How does a protein grip a surface where greasy side chains and charged ones lie side by side? Our site, made of helices and adjoining loops, mixes leucines and a methionine with glutamates and an arginine. Covering hydrocarbon is generally favorable, but taking water away from a charge has a price, and a binder has to manage both.

The target is an ATPase with chaperone activity from Pseudomonadota: MADDYQIEIPPSFTALYTDARHRLTVPLAWLRERYEVCEDLAQQLIESAQHIHHDLGVPQHEVLQRMQAGLLTPEAGFDAAQGRWVLLRLTELLGWGWDWERG

We start from this nanobody: DVQLVESGGGLVQAGGSLRLSCAASGFTVSSYYTYWGRQAPGKGREWVSGINPLTDSTAYASSVKGRFTISRDNAKNTLYLQMNNLKPEDTALYYCARDGYFFIGEDYWGQGTQVTVSS

In silico complex, binder last:
């Protein structure tokens, strides 16, 4: 029988809180709650990212850079791993390529 | 109250230089993504340059790269745009801006400062 938590929480998020032996370093309930918050945020940011890109003329990679900066403010309440995950998930949802080294 | 006040615009001949200033209040300029944009008559807004507070890296629109330099003075809570080798195409209302609250909502920007480049 497959574990429903593994099916519902993507491996990319689970990996943030897994040791070298593939064991969770946090309670599963905490992991699920944080995943749901992060996924919901990524979904909410789609419209904002599109507005910034299309209406303000900001290149796609720079939109992502500025959203990363906002996600890492203390007021946002995310650790760096969660903030990065939200950003990568947002990029996937938008269908944008990302290149953090582009100036 | 978040407030951004631009200054330093004016009339300049092609090939000239101007330095724009943006005095920020109500937030710490180094803690947020901040940028310059411009709007030419009859055109939409164009992002010009920004600073990422996480990495302190700067980025520029291709139309101004190599000619414009964004910077900030954290002690004065002020953002700058040094504009060199100005062209008539650079004529626009220039505004500084900060990203929206928690990356959701509208950006904050000032009223802008007019730059007019004559040939």
């Amino acid at each position: 029988m497959a574990d429903d938590y593994q099916i519902e929480i993507p491996p990319s998020f689970t990996a943030l809180y897994t040791d070298a032996r593939h064991r969770l370093t946090v309670p599963l309930a905490w992991l699920r709650e944080r995943y749901e918050v992060c996924e919901d945020l990524a979904q909410q940011l789609i419209e904002s990212a599109q507005h910034i890109h299309h209406d303000l003329g900001v290149p796609q990679h720079e939109v992502l850079q500025r959203m990363q900066a906002g996600l890492l403010t203390p007021e946002a309440g995310f650790d760096a791993a969660q903030g990065r995950w939200v950003l990568l998930r947002l990029t996937e949802l938008l269908g944008w390529g990302w290149d953090w080294e582009r100036g | 109250d978040v407030q951004l006040v631009e200054s330093g615009g004016g009339l300049v001949q092609a090939g000239g230089s101007l330095r724009l200033s943006c005095a920020a209040s109500g937030f710490t300029v180094s803690s947020y993504y901040t940028y310059w944009g411009r709007q030419a008559p009859g055109k939409g807004r164009e992002w010009v340059s920004g600073i990422n507070p996480l990495t302190d890296s700067t980025a520029y629109a291709s139309s101004v790269k190599g000619r414009f330099t964004i910077s900030r003075d954290n002690a004065k809570n002020t953002l700058y745009l040094q504009m060199n080798n100005l062209k008539p195409e650079d004529t626009a209302l220039y505004y500084c801006a900060r990203d929206g609250y928690f990356f959701i909502g509208e950006d904050y920007w000032g009223q802008g400062t007019q730059v007019t480049v004559s040939s």

All the structures and binding outcomes here are computed predictions, not measurements. Residues are numbered sequentially along each chain, without an antibody numbering scheme. Each trial makes a substitution in the current lead, the best design so far.

We begin with Ile104Phe, in the binder's CDR3 loop. The predicted change in binding is essentially none. Isoleucine only grazes the target's Leu41, Gln44, Leu45 and Ser48, while phenylalanine settles against Leu41 and Gln44. The closer contact brings no evident benefit, so isoleucine stays.

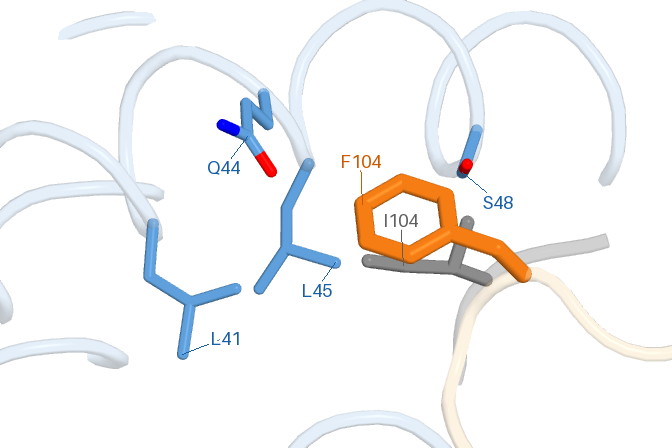
Ile104Phe is shown with the old side chain in gray, the new one in orange, and target residues Leu41, Gln44, Leu45 and Ser48 in blue. The close-ups each come from a single predicted structure, whose polar contacts are dashed; the text counts only contacts that most of the models share.

Upon Tyr33Ala, in CDR1, the complex is predicted to form less readily. Tyrosine hydrogen-bonds to the target's Glu62 and lies against both Glu62 and Arg66. Alanine has neither the hydroxyl nor the ring, and the variant cannot be placed reliably on the target.

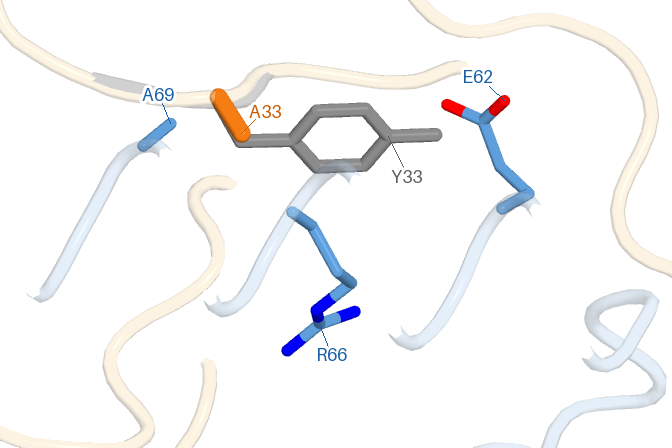
Tyr33Ala is laid onto the earlier design's pose, beside target Glu62, Arg66 and Ala69.

Next we evaluate Ala59Tyr, in CDR2. This binder is expected to bind more weakly than the current lead. Alanine just brushes the target's Glu62, and with tyrosine the binding geometry becomes uncertain. Perhaps there is too little room for a ring.

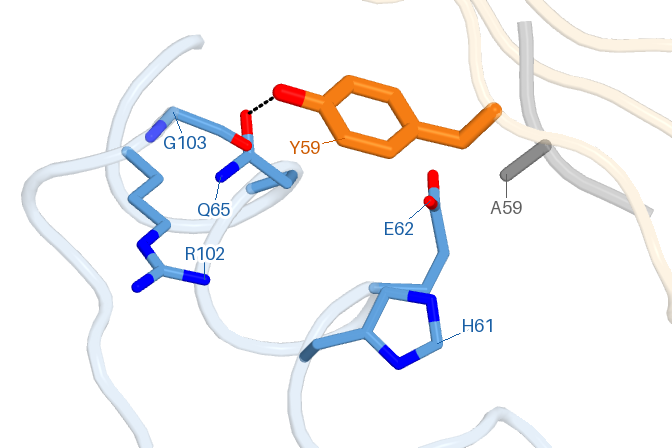
Ala59Tyr appears with the target's His61, Glu62, Gln65, Arg102 and Gly103.

For Asp107Glu, in CDR3, computed binding is about unchanged. Aspartate forms a salt bridge with the target's Arg66. Glutamate, one methylene longer, holds no steady contact, but the binder's Tyr35 now leans on Arg66. One interaction may offset the other, and we keep the current lead.

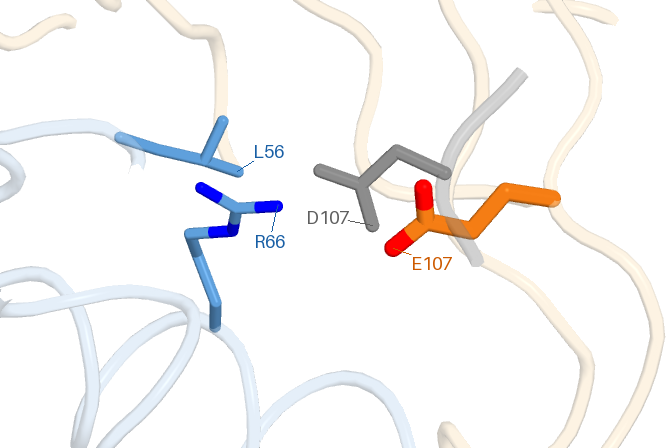
Asp107Glu is drawn with target Leu56 and Arg66.

With Tyr33Asp, the modelled complex forms less readily, and no dependable pose emerges. The ring that lay against the target's Glu62 and Arg66 is gone, and a negative charge replaces the hydrogen-bond donor near Glu62, which would plausibly repel it.

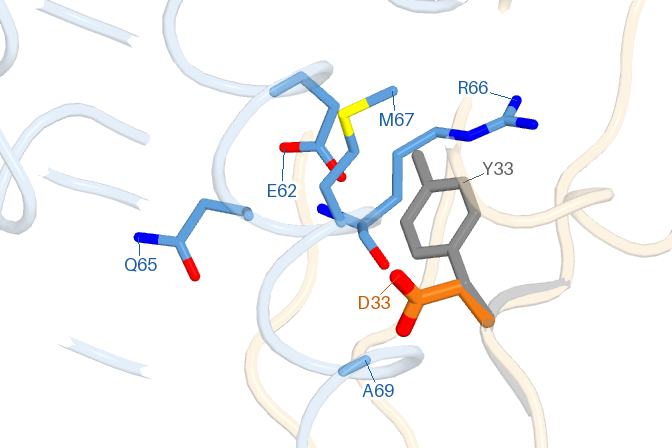
Tyr33Asp is superimposed on the earlier design's pose, among target Glu62, Gln65, Arg66, Met67 and Ala69.

Now take Tyr33Gln. Predicted binding is weaker than for the current lead. Glutamine could in principle donate a hydrogen bond to the target's Glu62, yet this variant finds no convincing placement either. Alanine, aspartate and glutamine together suggest that tyrosine's ring and reach matter, so it stays.

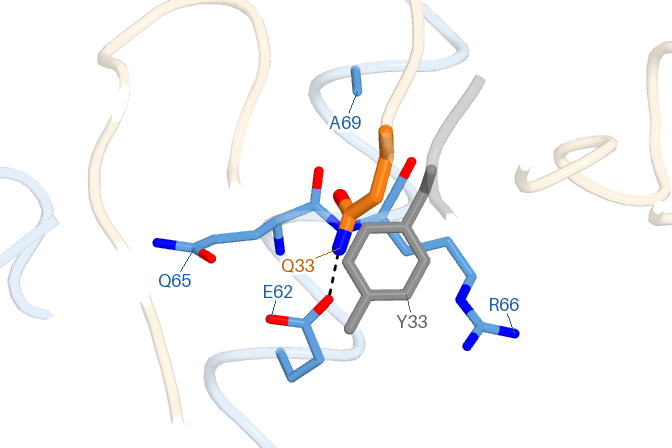
Tyr33Gln is seen beside target Glu62, Gln65, Arg66 and Ala69.

For Phe102Arg, in CDR3, the predicted change in binding is an increase. Phenylalanine rests on the target's Ala76, whereas arginine reaches both Ala76 and Phe78. Remember that arginine has a hydrocarbon stem, which may fit here better than a rigid ring. Elsewhere, binder Tyr32 gains a hydrogen bond to target Glu75, and binder Asn52 loses one to target Gln65. We carry Arg102 forward.

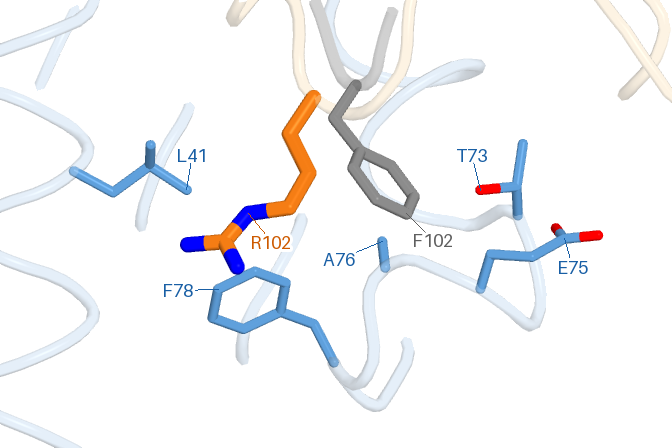
Phe102Arg is shown with target Leu41, Thr73, Glu75, Ala76 and Phe78.

Upon Asp107Pro, the complex is predicted to form more readily. The salt bridge from this position to target Arg66 disappears, and proline makes no lasting target contact of its own. However, binder Tyr35 gains a hydrogen bond to Arg66 and binder Asn52 regains its bond to Gln65, while binder Tyr101 loses one to the backbone of target Glu75. Proline restricts the backbone, so it may help indirectly by shaping CDR3. Pro107 joins Arg102 in the current lead.

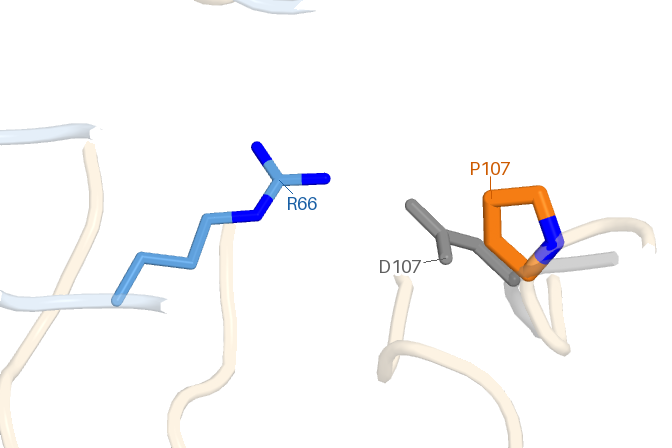
Asp107Pro appears with target Arg66.

We turn to Phe103Asp, also in CDR3. This binder is computed to bind more weakly than the current lead. Phenylalanine nestles among the target's Leu45, Arg66, Met67 and Gly70. Aspartate keeps none of these contacts, probably because a carboxylate is costly to bury in so nonpolar a patch. Binder Ile104 picks up Met67, but binder Arg102 loses its hydrogen bond to the target's Ala76 backbone and its contact with Phe78.

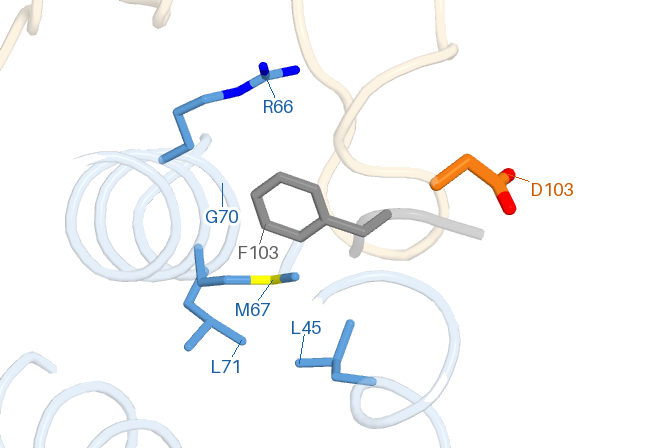
Phe103Asp is drawn among target Leu45, Arg66, Met67, Gly70 and Leu71.

For Tyr32Arg, in CDR1, the prediction is a decrease in binding. Tyrosine lies against the target's Thr73 and Glu75 and hydrogen-bonds to the latter. Arginine keeps Thr73 and forms a salt bridge with Glu75, but no longer packs against it. Hydrogen bonds also appear between binder Tyr101 and the Glu75 backbone, and between the binder's Phe103 backbone and target Ser48. These polar gains apparently cannot replace tyrosine's fit, so we keep Tyr32.

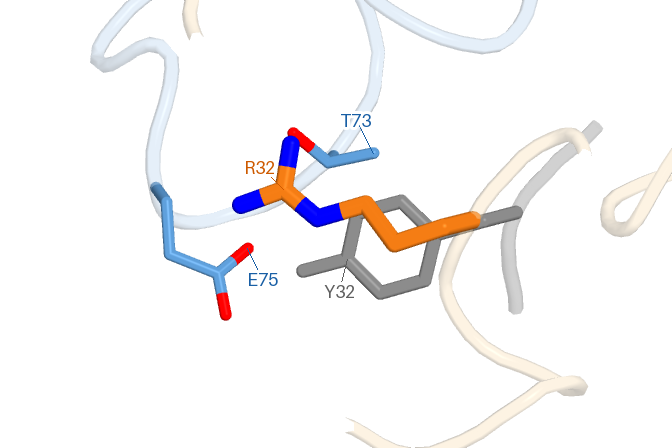
Tyr32Arg is shown beside target Thr73 and Glu75.

With Arg102Ile, the complex is expected to form about as readily as before. In the current lead, arginine touches the target's Leu41 and Phe78 and hydrogen-bonds to the backbone of Ala76. Isoleucine simply rests on Ala76, which suggests that the charge and the hydrogen bond are dispensable. With no advantage to the swap, the current lead stands.

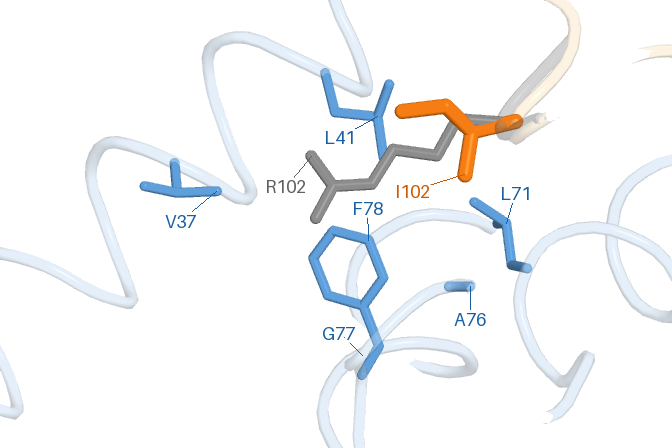
Arg102Ile appears with target Val37, Leu41, Leu71, Ala76, Gly77 and Phe78.

Consider Tyr35Glu, in CDR1. This binder is predicted to bind far more weakly than the current lead. Tyrosine both lies against the target's Arg66 and hydrogen-bonds to it. You might expect glutamate to pair with that arginine, but no trustworthy pose results. Opposite charge seems a poor substitute for the ring's length and surface.

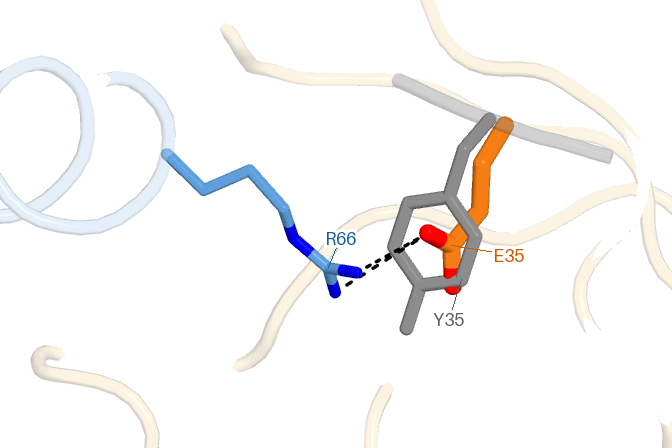
Tyr35Glu is seen with target Arg66.

For Phe103Pro, the computed change in binding is a large decrease. The ring that covered target Leu45, Arg66, Met67 and Gly70 is removed, and the binder's position becomes uncertain. Proline probably cannot fill that space, and it may also distort the loop.

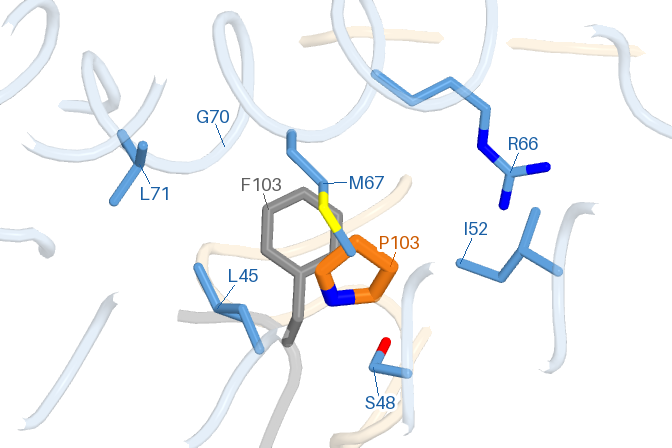
Phe103Pro is drawn with target Leu45, Ser48, Ile52, Arg66, Met67, Gly70 and Leu71.

Upon Arg102Leu, the modelled complex forms more readily. Leucine keeps the contact with target Leu41 while giving up Phe78 and the hydrogen bond to Ala76, and binder Tyr101 also loses its contact with Ala76. One reading is that leucine reaches Leu41, as phenylalanine and isoleucine do not, without arginine's cost of bringing a charge to a nonpolar surface. Leu102 goes forward alongside Pro107.

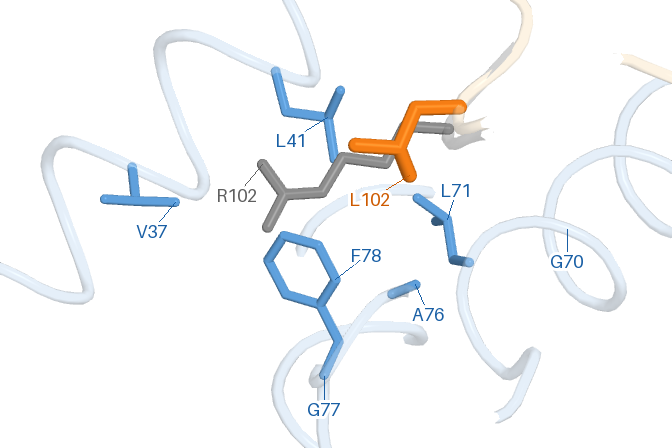
Arg102Leu is shown among target Val37, Leu41, Gly70, Leu71, Ala76, Gly77 and Phe78.

The next trial is Phe103Ile. Predicted binding is far weaker than for the current lead. Isoleucine still touches the target's Arg66, Met67 and Gly70 but misses Leu45, which binder Ile104 now contacts. That modest shift hardly explains so large a drop, though it hints that this patch needs a broad, flat ring as well as hydrophobicity.

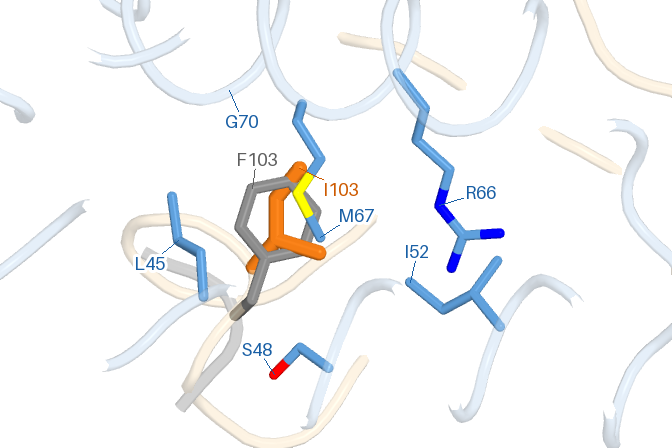
Phe103Ile appears with target Leu45, Ser48, Ile52, Arg66, Met67 and Gly70.

For Phe103Gly, expected binding falls steeply, and the complex has no well-defined arrangement. Glycine offers no side chain to the target's patch around Leu45 and Met67, and it may loosen the loop. The missing ring is common to all these replacements, and we keep Phe103.

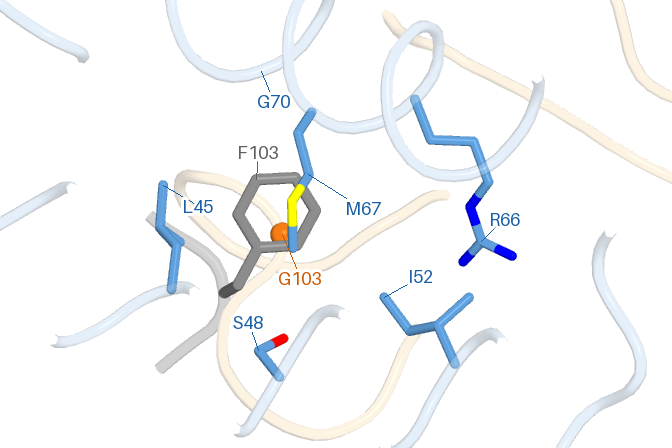
Phe103Gly is seen with target Leu45, Ser48, Ile52, Arg66, Met67 and Gly70.

Upon Val29Phe, in CDR1, the complex is predicted to form about as readily. Neither side chain holds a persistent contact with the target, which probably explains the indifference. Valine stays.

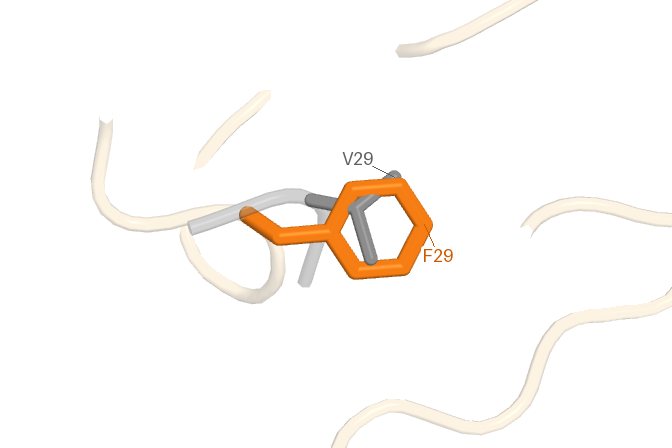
Val29Phe is shown with no target residue close enough to be drawn.

We now evaluate Tyr32Trp. This binder is computed to bind more weakly than the current lead. Tryptophan preserves the packing against target Thr73 and Glu75 but loses the hydrogen bond to Glu75, while binder Tyr101 regains contact with target Ala76. Arginine here offers a polar link and tryptophan offers the packing, so tyrosine may be preferred because it supplies both.

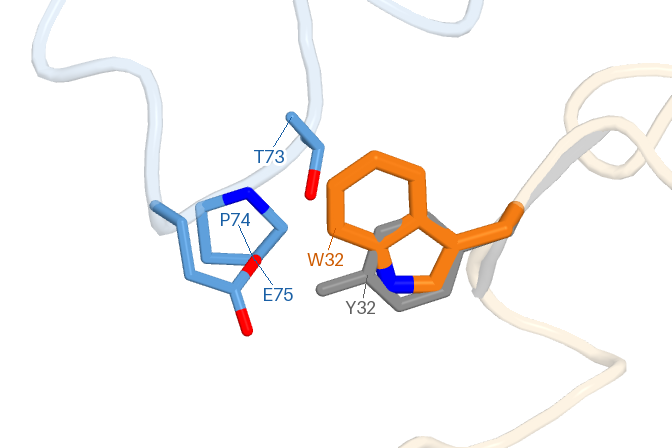
Tyr32Trp is drawn beside target Thr73, Pro74 and Glu75.

The best design overall therefore differs from the start by Phe102Leu and Asp107Pro. Its predicted binding is far better than that of the starting design, and confidence in its modelled interface is moderate.

Here is its sequence: DVQLVESGGGLVQAGGSLRLSCAASGFTVSSYYTYWGRQAPGKGREWVSGINPLTDSTAYASSVKGRFTISRDNAKNTLYLQMNNLKPEDTALYYCARDGYLFIGEPYWGQGTQVTVSS

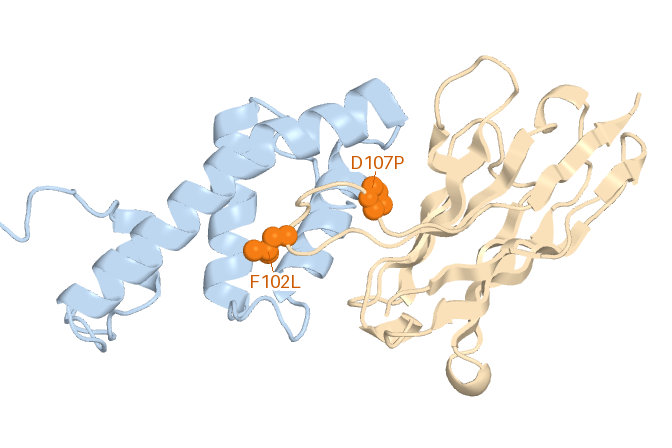
The whole final complex shows the target in pale blue and the binder in pale orange, with the side chains that differ from the start as orange spheres.

So what does this target want from a binder? The predictions favor phenylalanine at binder position 103, over target Leu45, Arg66, Met67 and Gly70. They favor tyrosines at 32, 33 and 35, combining packing with hydrogen bonds to target Glu75, Glu62 and Arg66, respectively. They also prefer leucine at 102 against target Leu41, proline at 107, and the small alanine at 59.

Other modelled contacts go untested by substitution. The binder's framework Trp47 makes a backbone hydrogen bond with target Leu56 and covers Val58, Pro59 and Glu62. Binder Pro53 and Leu54 sit on the target helix around Ala69, binder Asp99 forms a salt bridge with target Arg66, and binder Tyr101 rests on target Glu75.

The predictions argue against a bulky ring at 59, against smaller or charged side chains at 103, and against trading away the tyrosines at 32, 33 and 35, even for a charge that looks complementary to the target.